Side-chain changes in an antibody Fv modelled against a DUF6465 family protein

A tyrosine on one strand of the target, contacted by both antibody chains, marked the centre of the site. The target was a DUF6465 family protein from Holdemanella porci, or possibly one domain of it. All structures and outcomes were computed by structure prediction, and none was tested experimentally.

Target sequence: MKLNWYLQKNGKEIEIKEVEKKVKEELKNEGYKTKDVQDVKIYFNADEGIAYYTALFTEMKSKSGKIVLF

Starting Fv: VH: QVQLVQSGAEVKKPGSSVKVSCKTSGGTFNNYGINWVRQAPGQGPEWMGRVIPINDNTNYAQKFQGRITITADKSTSTAYMELSSLTSEDTAIYYCARLDLYSSHFALDYWGQGTLVTVSS VL: QSVLTQPPSASGTPGQRVTISCSGSSSNIGLDDVNWYQHLPGTAPKLLMSSGTYRASGVPARFSGSKSGTSASLAISGLRSEDEADYYCASFDISTFIWVFGGGTKLTVL

A model of the two together, with the target as the first chain:
């Protein structure tokens, strides 16, 4: 079974997979390697049209950020 | 050169409303979220809300819900914050500040000069 | 009460190193970037540091930041009289989606 997830508001939508891709791209562009990522949490504020995320890395490093959804 | 220029100081009576403007220059207005922060005498800064000009969505602090309205005018690169039902507790300096929505840095990077709003009878 | 806790004042003499602390929680400083602002009354607050260690453009190298757990610190080395100002920490609180601030630290240069 293949599941595809979408967030939709006011006739606009974004596939959740695209948000995950944008987060990964942002972390890569900042020099973080996939092997160093321990946990990523993405918090969607649908009313605002923004996702906020936190990332935990090896060596007790962390980062937060935001992704425009719509 | 990035600049946020706010409207001038205001003296208001209890029960009235105030609308503060924040004109931005330097950069593309739609790339930023415009946040409003106030600081009352003897207190630390307090976040009030923000508008996302590209989609016009807002987020308001619960304390101000129902009496705050934040808007953006893309054609003039200007944000507005209106606060109604004023009391003396609303006497403060009101700041606008921007967040770059597409930068990996998560900061309110540039602020306006502040607008003093005094609420007295 | 401010959500982030700062000492209300700090002092030092020219040439000394001064640190200003900021305490928060797991939903803000513990997970998010920490911003530091320099504020002179009557002017716009000026961003000094973001992400704990990133120094904003035009800020002297003698300003530095660090973060550990739910606490952050701003350090000013080679203290100068022009550093006399109010200093604020700020962080994004992920549990509420709002910006939270410290009460500010008044730095006096003796």
């Amino acid at each position: 079974m293949k599941l595809n997830w979408y967030l939709q508001k006011n006739g606009k939508e974004i596939e959740i997979k695209e948000v995950e891709k944008k987060v990964k791209e942002e972390l890569k562009n900042e020099g973080y390697k996939t092997k160093d990522v321990q946990d990523v949490k993405i918090y969607f504020n649908a009313d605002e049209g923004i996702a906020y995320y936190t990332a935990l890395f090896t060596e007790m490093k962390s980062k937060s950020g935001k992704i425009v959804l719509f | 050169q990035v600049q946020l220029v706010q409207s001038g100081a205001e003296v208001k009576k209890p029960g009235s409303s105030v609308k503060v403007s924040c004109k931005t220059s330097g950069g593309t207005f739609n790339n930023y979220g415009i946040n409003w922060v106030r600081q009352a005498p003897g207190q630390g800064p307090e976040w009030m809300g923000r508008v996302i000009p590209i989609n016009d969505n807002t987020n308001y602090a619960q304390k101000f819900q129902g009496r705050i309205t934040i808007t953006a005018d893309k054609s003039t690169s200007t944000a507005y914050m209106e606060l109604s039902s004023l009391t003396s507790e609303d006497t403060a300096i009101y700041y606008c500040a921007r967040l770059d929505l597409y930068s990996s840095h998560f900061a309110l990077d540039y602020w306006g000069q502040g607008t003093l709003v005094t609420v007295s009878s | 009460q401010s959500v982030l806790t700062q000492p209300p004042s700090a002092s030092g003499t020219p040439g000394q190193r001064v640190t200003i602390s900021c305490s928060g929680s797991s939903s803000n400083i513990g997970l998010d970037d920490v911003n530091w602002y320099q504020h002179l009354p009557g002017t716009a607050p000026k961003l000094l540091m973001s992400s704990g260690t990133y120094r904003a453009s035009g800020v002297p190298a003698r300003f530095s930041g660090s973060k550990s757990g739910t606490s952050a610190s701003l350090a000013i080395s080679g203290l100068r009289s022009e550093d006399e100002a109010d200093y604020y920490c700020a962080s994004f609180d992920i549990s509420t989606f709002i910006w939270v601030f410290g009460g500010g630290t008044k730095l006096t240069v003796l």

Numbering runs sequentially along each chain. Initially, that tyrosine, target Tyr52, touched heavy Phe106 and light Phe92, Ile94 and Phe97. CDR-H2 faced the target's acidic Asp47–Glu48 loop, and CDR-H3 ran along target Lys63 to Val68. Each variant was made from, and compared with, the best design so far.

Light Phe97Ile, in CDR-L3, greatly reduced predicted binding. The phenylalanine had rested against target Tyr43, Asn45 and Tyr52, whereas the variant could not be placed reliably. A short, branched side chain probably could not replace a flat ring among these tyrosines.

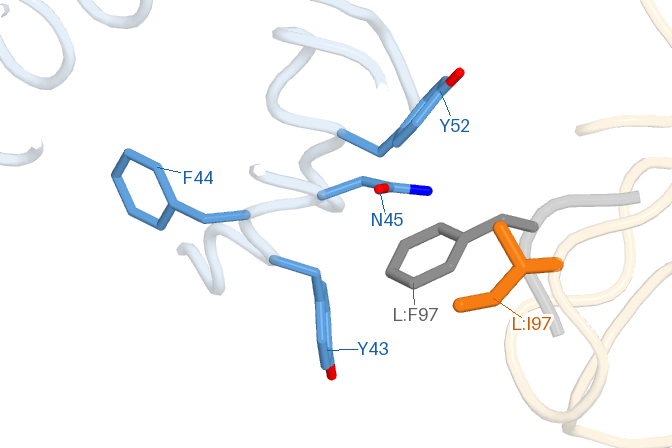
Light Phe97Ile overlaid on the earlier pose near target Tyr43, Asn45 and Tyr52, with the old side chain gray, the new one orange and target residues blue. In every panel, a dashed line is a polar contact in that particular model; the text goes by what most predictions agree on, which may be fewer bonds.

Heavy Leu101Phe, in CDR-H3, ranked far lower. Leucine had contacted target Val68, and phenylalanine left the binding mode uncertain. The ring kept the hydrophobic character but may have been too bulky.

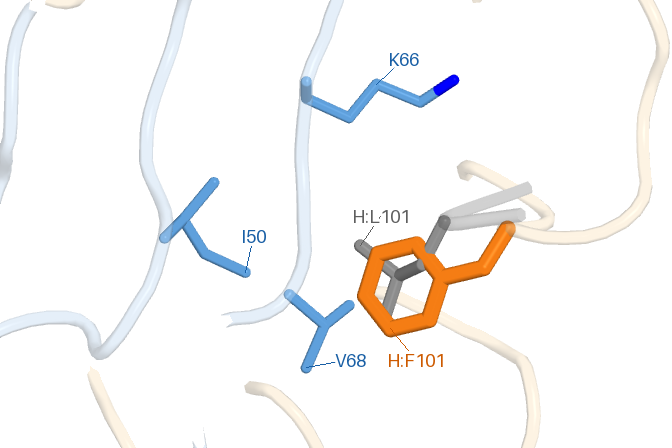
Heavy Leu101Phe overlaid on the earlier pose near target Ile50, Lys66 and Val68.

Light Leu31Glu, in CDR-L1, was predicted to be very harmful. Leucine had lain against target Thr54, and no dependable complex emerged with glutamate. Exchanging that nonpolar contact for a charge was apparently too costly in this design.

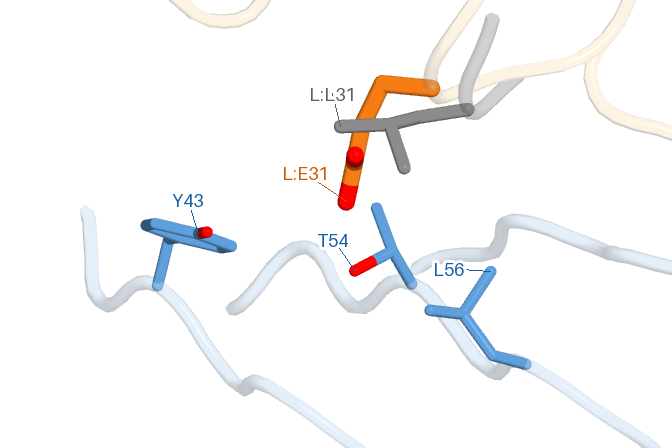
Light Leu31Glu overlaid on the earlier pose near target Tyr43, Thr54 and Leu56.

Heavy Phe106Leu, in CDR-H3, left predicted binding essentially unchanged. The ring had covered target Tyr52, Ser64, Gly65 and Lys66, which the smaller leucine only grazed. A new contact between heavy Ile52 and target Ile50 may have compensated. The starting design was retained.

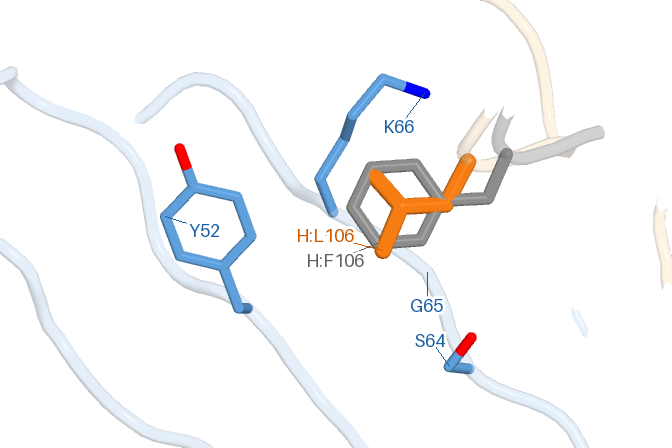
Heavy Phe106Leu beside target Tyr52, Ser64, Gly65 and Lys66.

Heavy Ile54Lys, in CDR-H2, improved predicted binding and was carried forward. Isoleucine had made no consistent contact, and lysine only brushed target Val68 and Phe70. Elsewhere, heavy Ile52 met target Glu48, and the backbone of light Gly30 and Leu31 formed hydrogen bonds to target Ser62 and Ser64. Heavy Arg50 lost its hydrogen bond to target Tyr52, and heavy Asn57 loosened its hold on the acidic loop. Positive charge may suit that loop's surroundings, but the lysine's own contacts did not explain the gain.

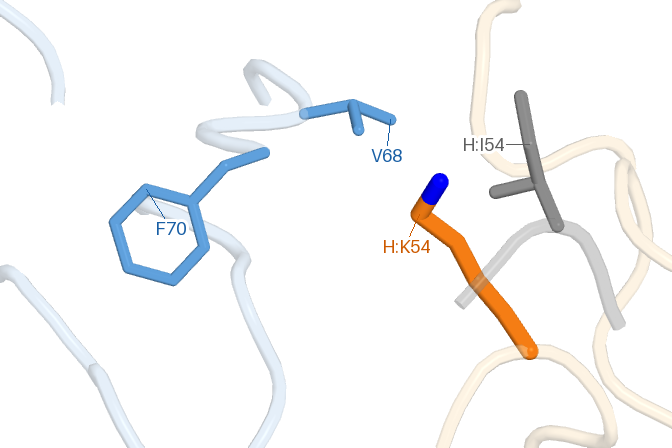
Heavy Ile54Lys beside target Val68 and Phe70.

With light Leu31Arg, predicted binding was much weaker. Leucine had touched target Thr54 while its backbone bonded to target Ser64, and arginine yielded no trustworthy pose. A long, positive side chain may have been awkward so near target Lys63.

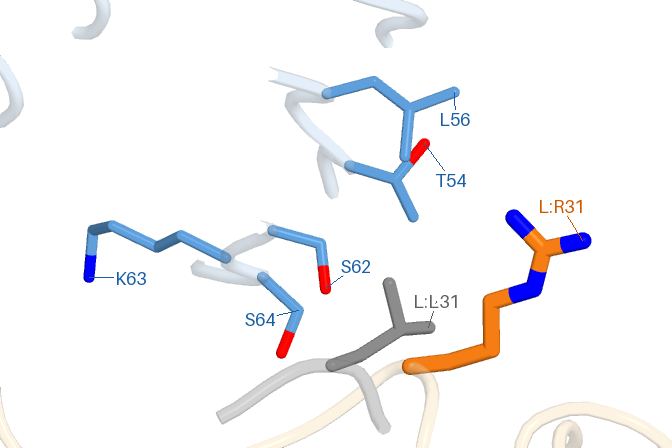
Light Leu31Arg overlaid on the earlier pose near target Thr54, Leu56 and Ser62 to Ser64.

Light Leu31Val also ranked far lower. The same contacts were at stake, and the placement was again uncertain, so hydrophobicity alone was insufficient. Branching next to the backbone may have disturbed the loop's hydrogen bonding to target Ser64.

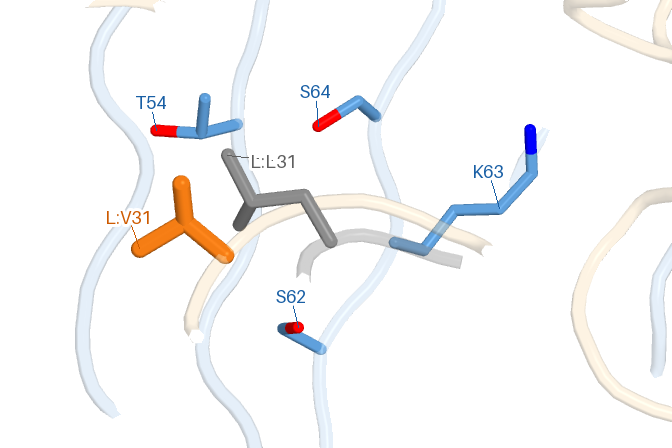
Light Leu31Val beside target Thr54 and Ser62 to Ser64.

Heavy Tyr102Ser, in CDR-H3, sharply reduced predicted binding. The tyrosine had leaned on target Val68, and the serine variant had no well-defined pose. Removing the ring presumably uncovered the valine and may have loosened the loop.

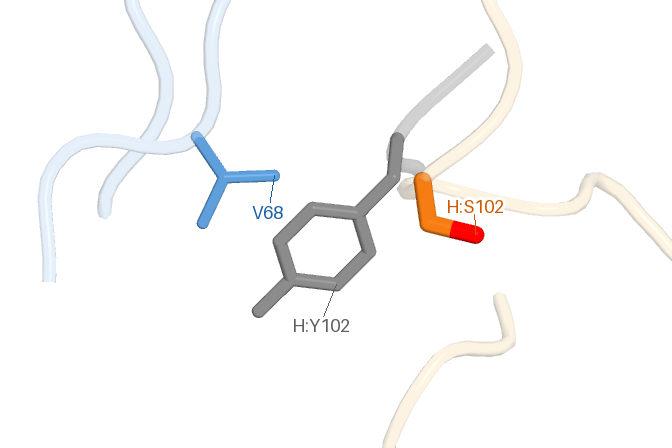
Heavy Tyr102Ser overlaid on the earlier pose near target Val68.

Heavy Phe106Leu, now combined with heavy Lys54, was predicted to be very harmful. The ring's contacts with target Tyr52 and Ser64 to Lys66 gave way to an unreliable complex. The earlier tolerance of leucine thus seemed to depend on the rest of the design.

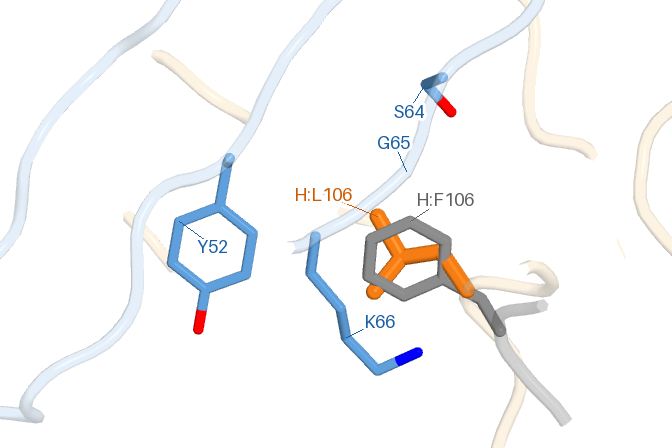
Heavy Phe106Leu beside target Tyr52 and Ser64 to Lys66.

Light Ile94Phe, in CDR-L3, ranked higher and became the best design so far. Isoleucine had by then contacted only target Tyr52, whereas phenylalanine reached target Thr54 and Ser64, plausibly because a broad ring could span neighbouring strands. Light Asp32 settled against target Ser62 and Lys63, while light Leu31 lost its backbone-to-backbone bond with target Ser64.

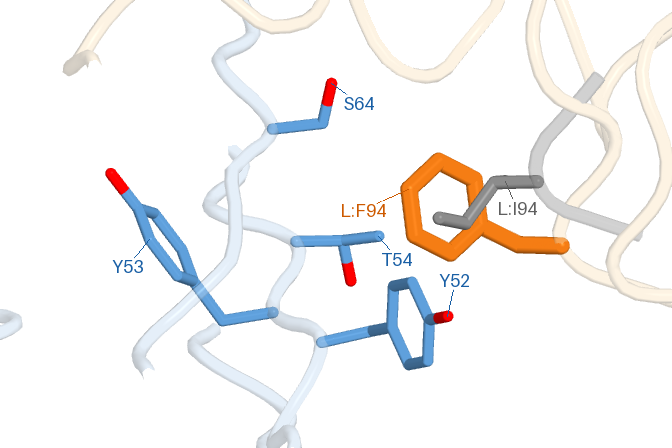
Light Ile94Phe beside target Tyr52, Tyr53, Thr54 and Ser64.

Heavy Asn57Thr, in CDR-H2, gave stronger predicted binding and was kept. Threonine preserved the asparagine's contacts with target Asp47 and Glu48 and added a hydrogen bond to the Asp47 backbone, suggesting that a compact hydroxyl side chain suited this loop. Heavy Arg50 regained its bond to target Tyr52, and heavy Asn55 bonded to the backbone of target Phe70.

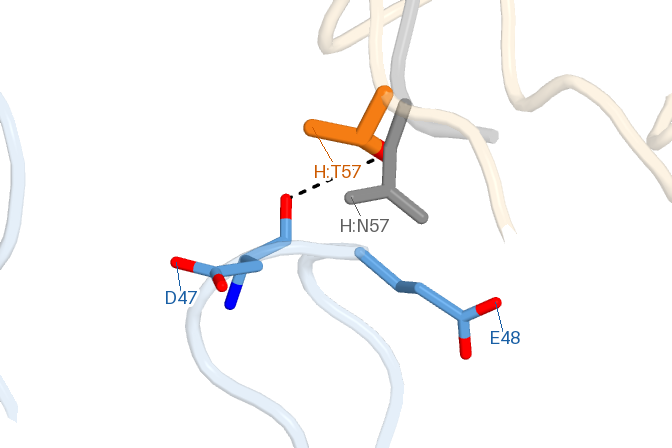
Heavy Asn57Thr beside target Asp47 and Glu48.

The reversion light Phe94Ile greatly reduced predicted binding. Phenylalanine had touched target Tyr53, Thr54 and Ser64, while isoleucine lay against target Tyr43, Tyr52 and Thr54. CDR-H2 shifted too: heavy Thr57 switched its hydrogen bond from the backbone of target Asp47 to that of Glu48, heavy Ile52 left target Glu48, and heavy Asn55 released target Phe70. The ring may therefore have helped seat the whole Fv.

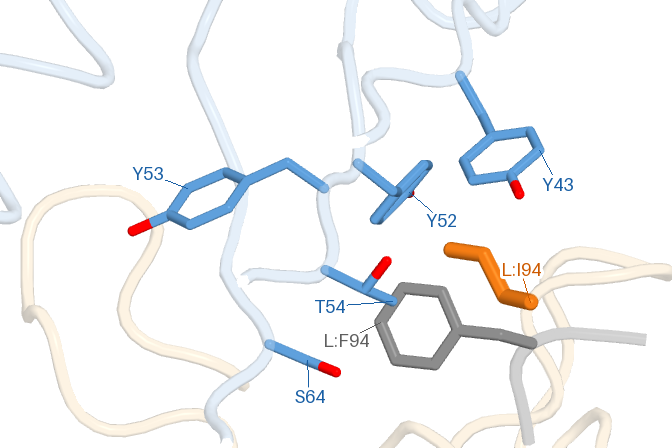
Light Phe94Ile beside target Tyr43, Tyr52, Tyr53, Thr54 and Ser64.

Light Asp32Gly, in CDR-L1, was predicted to be helpful and was adopted. Aspartate had by then only skimmed target Ser64, and glycine made similarly faint contact with target Ser62 to Ser64. However, light Asp33 gained a salt bridge to target Lys63 and a backbone hydrogen bond to target Ser64, and heavy Asn59 bonded to target Glu48. Glycine probably gave its neighbour the room or flexibility to approach.

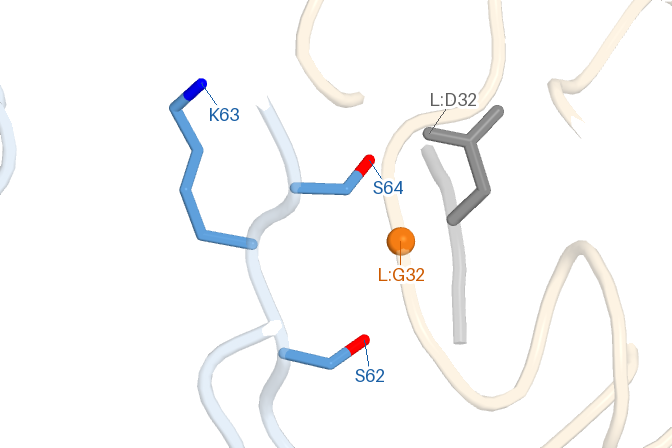
Light Asp32Gly beside target Ser62, Lys63 and Ser64.

Heavy Arg50Gly, in CDR-H2, made predicted binding far weaker. Arginine had formed a salt bridge with target Glu48, and without it the Fv could not be positioned with confidence. That charge pair probably anchored the acidic loop, although glycine might also have destabilised the antibody locally.

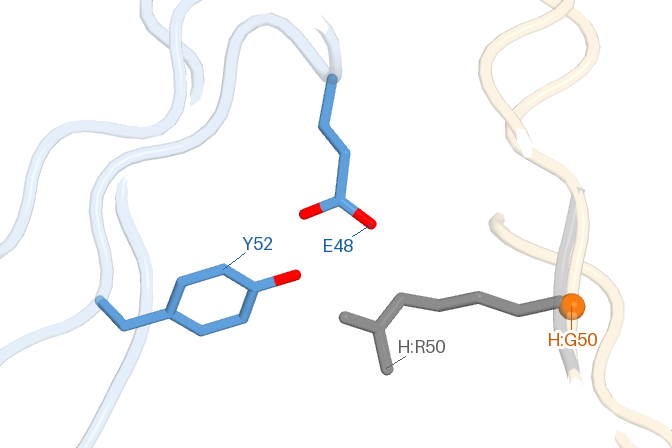
Heavy Arg50Gly overlaid on the earlier pose near target Glu48 and Tyr52.

Heavy Asn55Asp, also in CDR-H2, ranked lower. Asparagine had hydrogen-bonded to the backbone of target Glu48 and Phe70, but aspartate made no lasting contact. Heavy Ile52 lost target Glu48, and heavy Leu101 moved from target Ile50 to Val68. Aspartate lacks the amide's donor group and was probably repelled by the acidic loop.

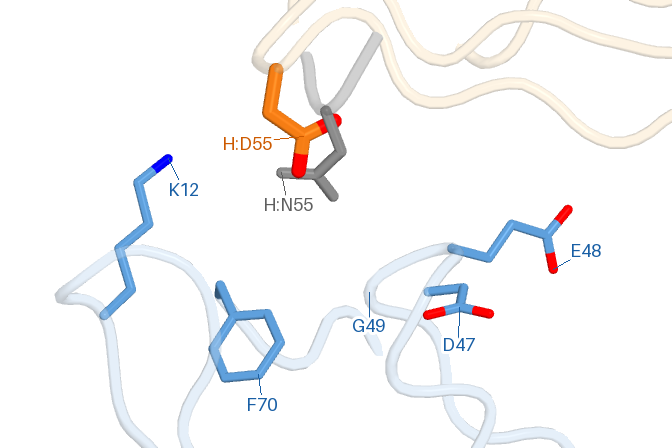
Heavy Asn55Asp near target Lys12, Asp47, Glu48, Gly49 and Phe70.

Light Leu31Ser was predicted to be harmless, but offered no gain and was not kept. Leucine had touched target Thr54 and Leu56, and serine retained only Thr54. Light Asp33 still touched target Lys63 but lost the salt bridge, while a new backbone hydrogen bond between light Gly69 and target Met60 may have offset the losses.

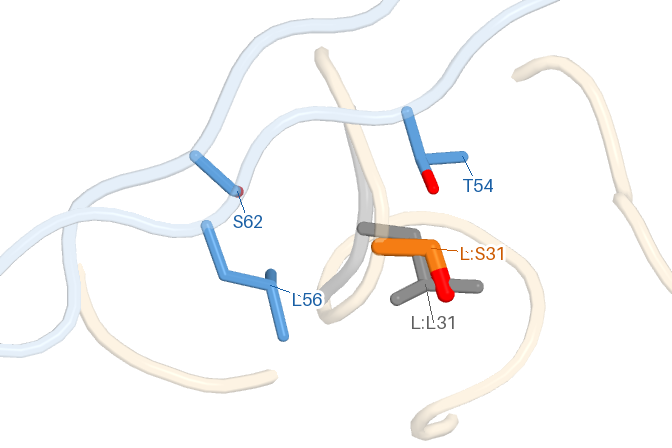
Light Leu31Ser beside target Thr54, Leu56 and Ser62.

Light Leu31Glu, in this later background, left predicted binding about the same and was not adopted. Glutamate traded the contacts with target Thr54 and Leu56 for a salt bridge to target Lys41. Light Asp33 lost its salt bridge, and heavy Asn55 its bond to target Phe70. Since the same change had been very harmful initially, the intervening changes had probably made the interface less dependent on leucine.

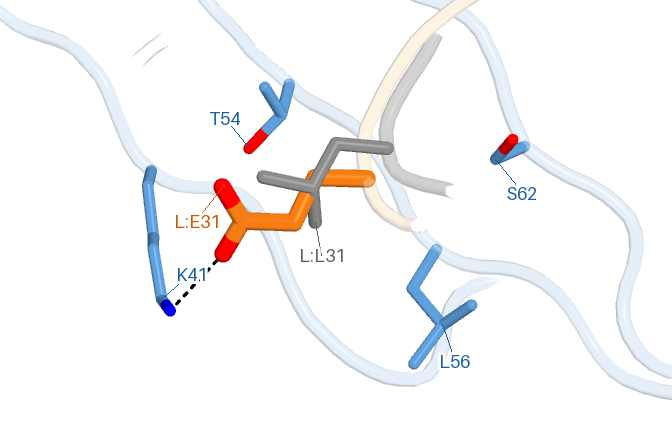
Light Leu31Glu beside target Lys41, Thr54, Leu56 and Ser62.

The best design overall carried heavy Ile54Lys/Asn57Thr and light Asp32Gly/Ile94Phe. It ranked far higher than the starting Fv, and its interface was predicted with confidence.

Final Fv: VH: QVQLVQSGAEVKKPGSSVKVSCKTSGGTFNNYGINWVRQAPGQGPEWMGRVIPKNDTTNYAQKFQGRITITADKSTSTAYMELSSLTSEDTAIYYCARLDLYSSHFALDYWGQGTLVTVSS VL: QSVLTQPPSASGTPGQRVTISCSGSSSNIGLGDVNWYQHLPGTAPKLLMSSGTYRASGVPARFSGSKSGTSASLAISGLRSEDEADYYCASFDFSTFIWVFGGGTKLTVL

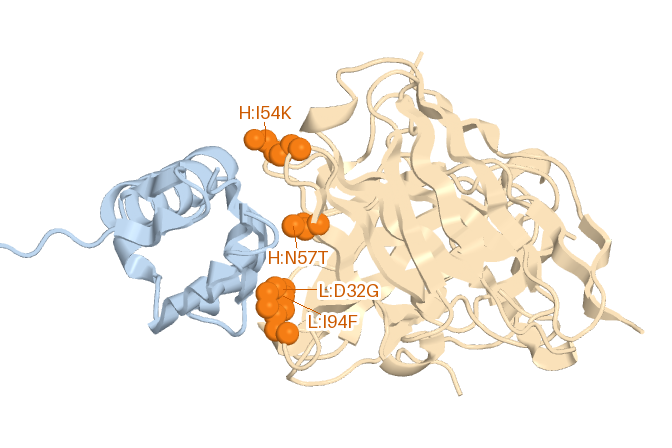
The whole final complex, with the target pale blue, the Fv pale orange and side chains that differ from the start as orange spheres.

The predictions favored aromatic rings around target Tyr43, Tyr52, Thr54 and Ser64, particularly phenylalanine at light 94, light 97 and heavy 106. Smaller aliphatic replacements were at best neutral. Near target Ile50 and Val68, they favored leucine over phenylalanine at heavy 101 and tyrosine over serine at heavy 102.

At the acidic loop, the predictions favored heavy Arg50 paired with target Glu48, neutral hydrogen-bond donors at heavy 55 and 57, and lysine at the peripheral heavy 54. They argued against removing the arginine or placing an acid at heavy 55. Along target Ser62 to Ser64, they favored glycine at light 32, with light Asp33 close to the strand, although its salt bridge appeared dispensable. Leucine was the safest choice at light 31, where serine and glutamate were tolerated only in the most developed design, and arginine and valine were disfavored in the earlier one in which they were tried.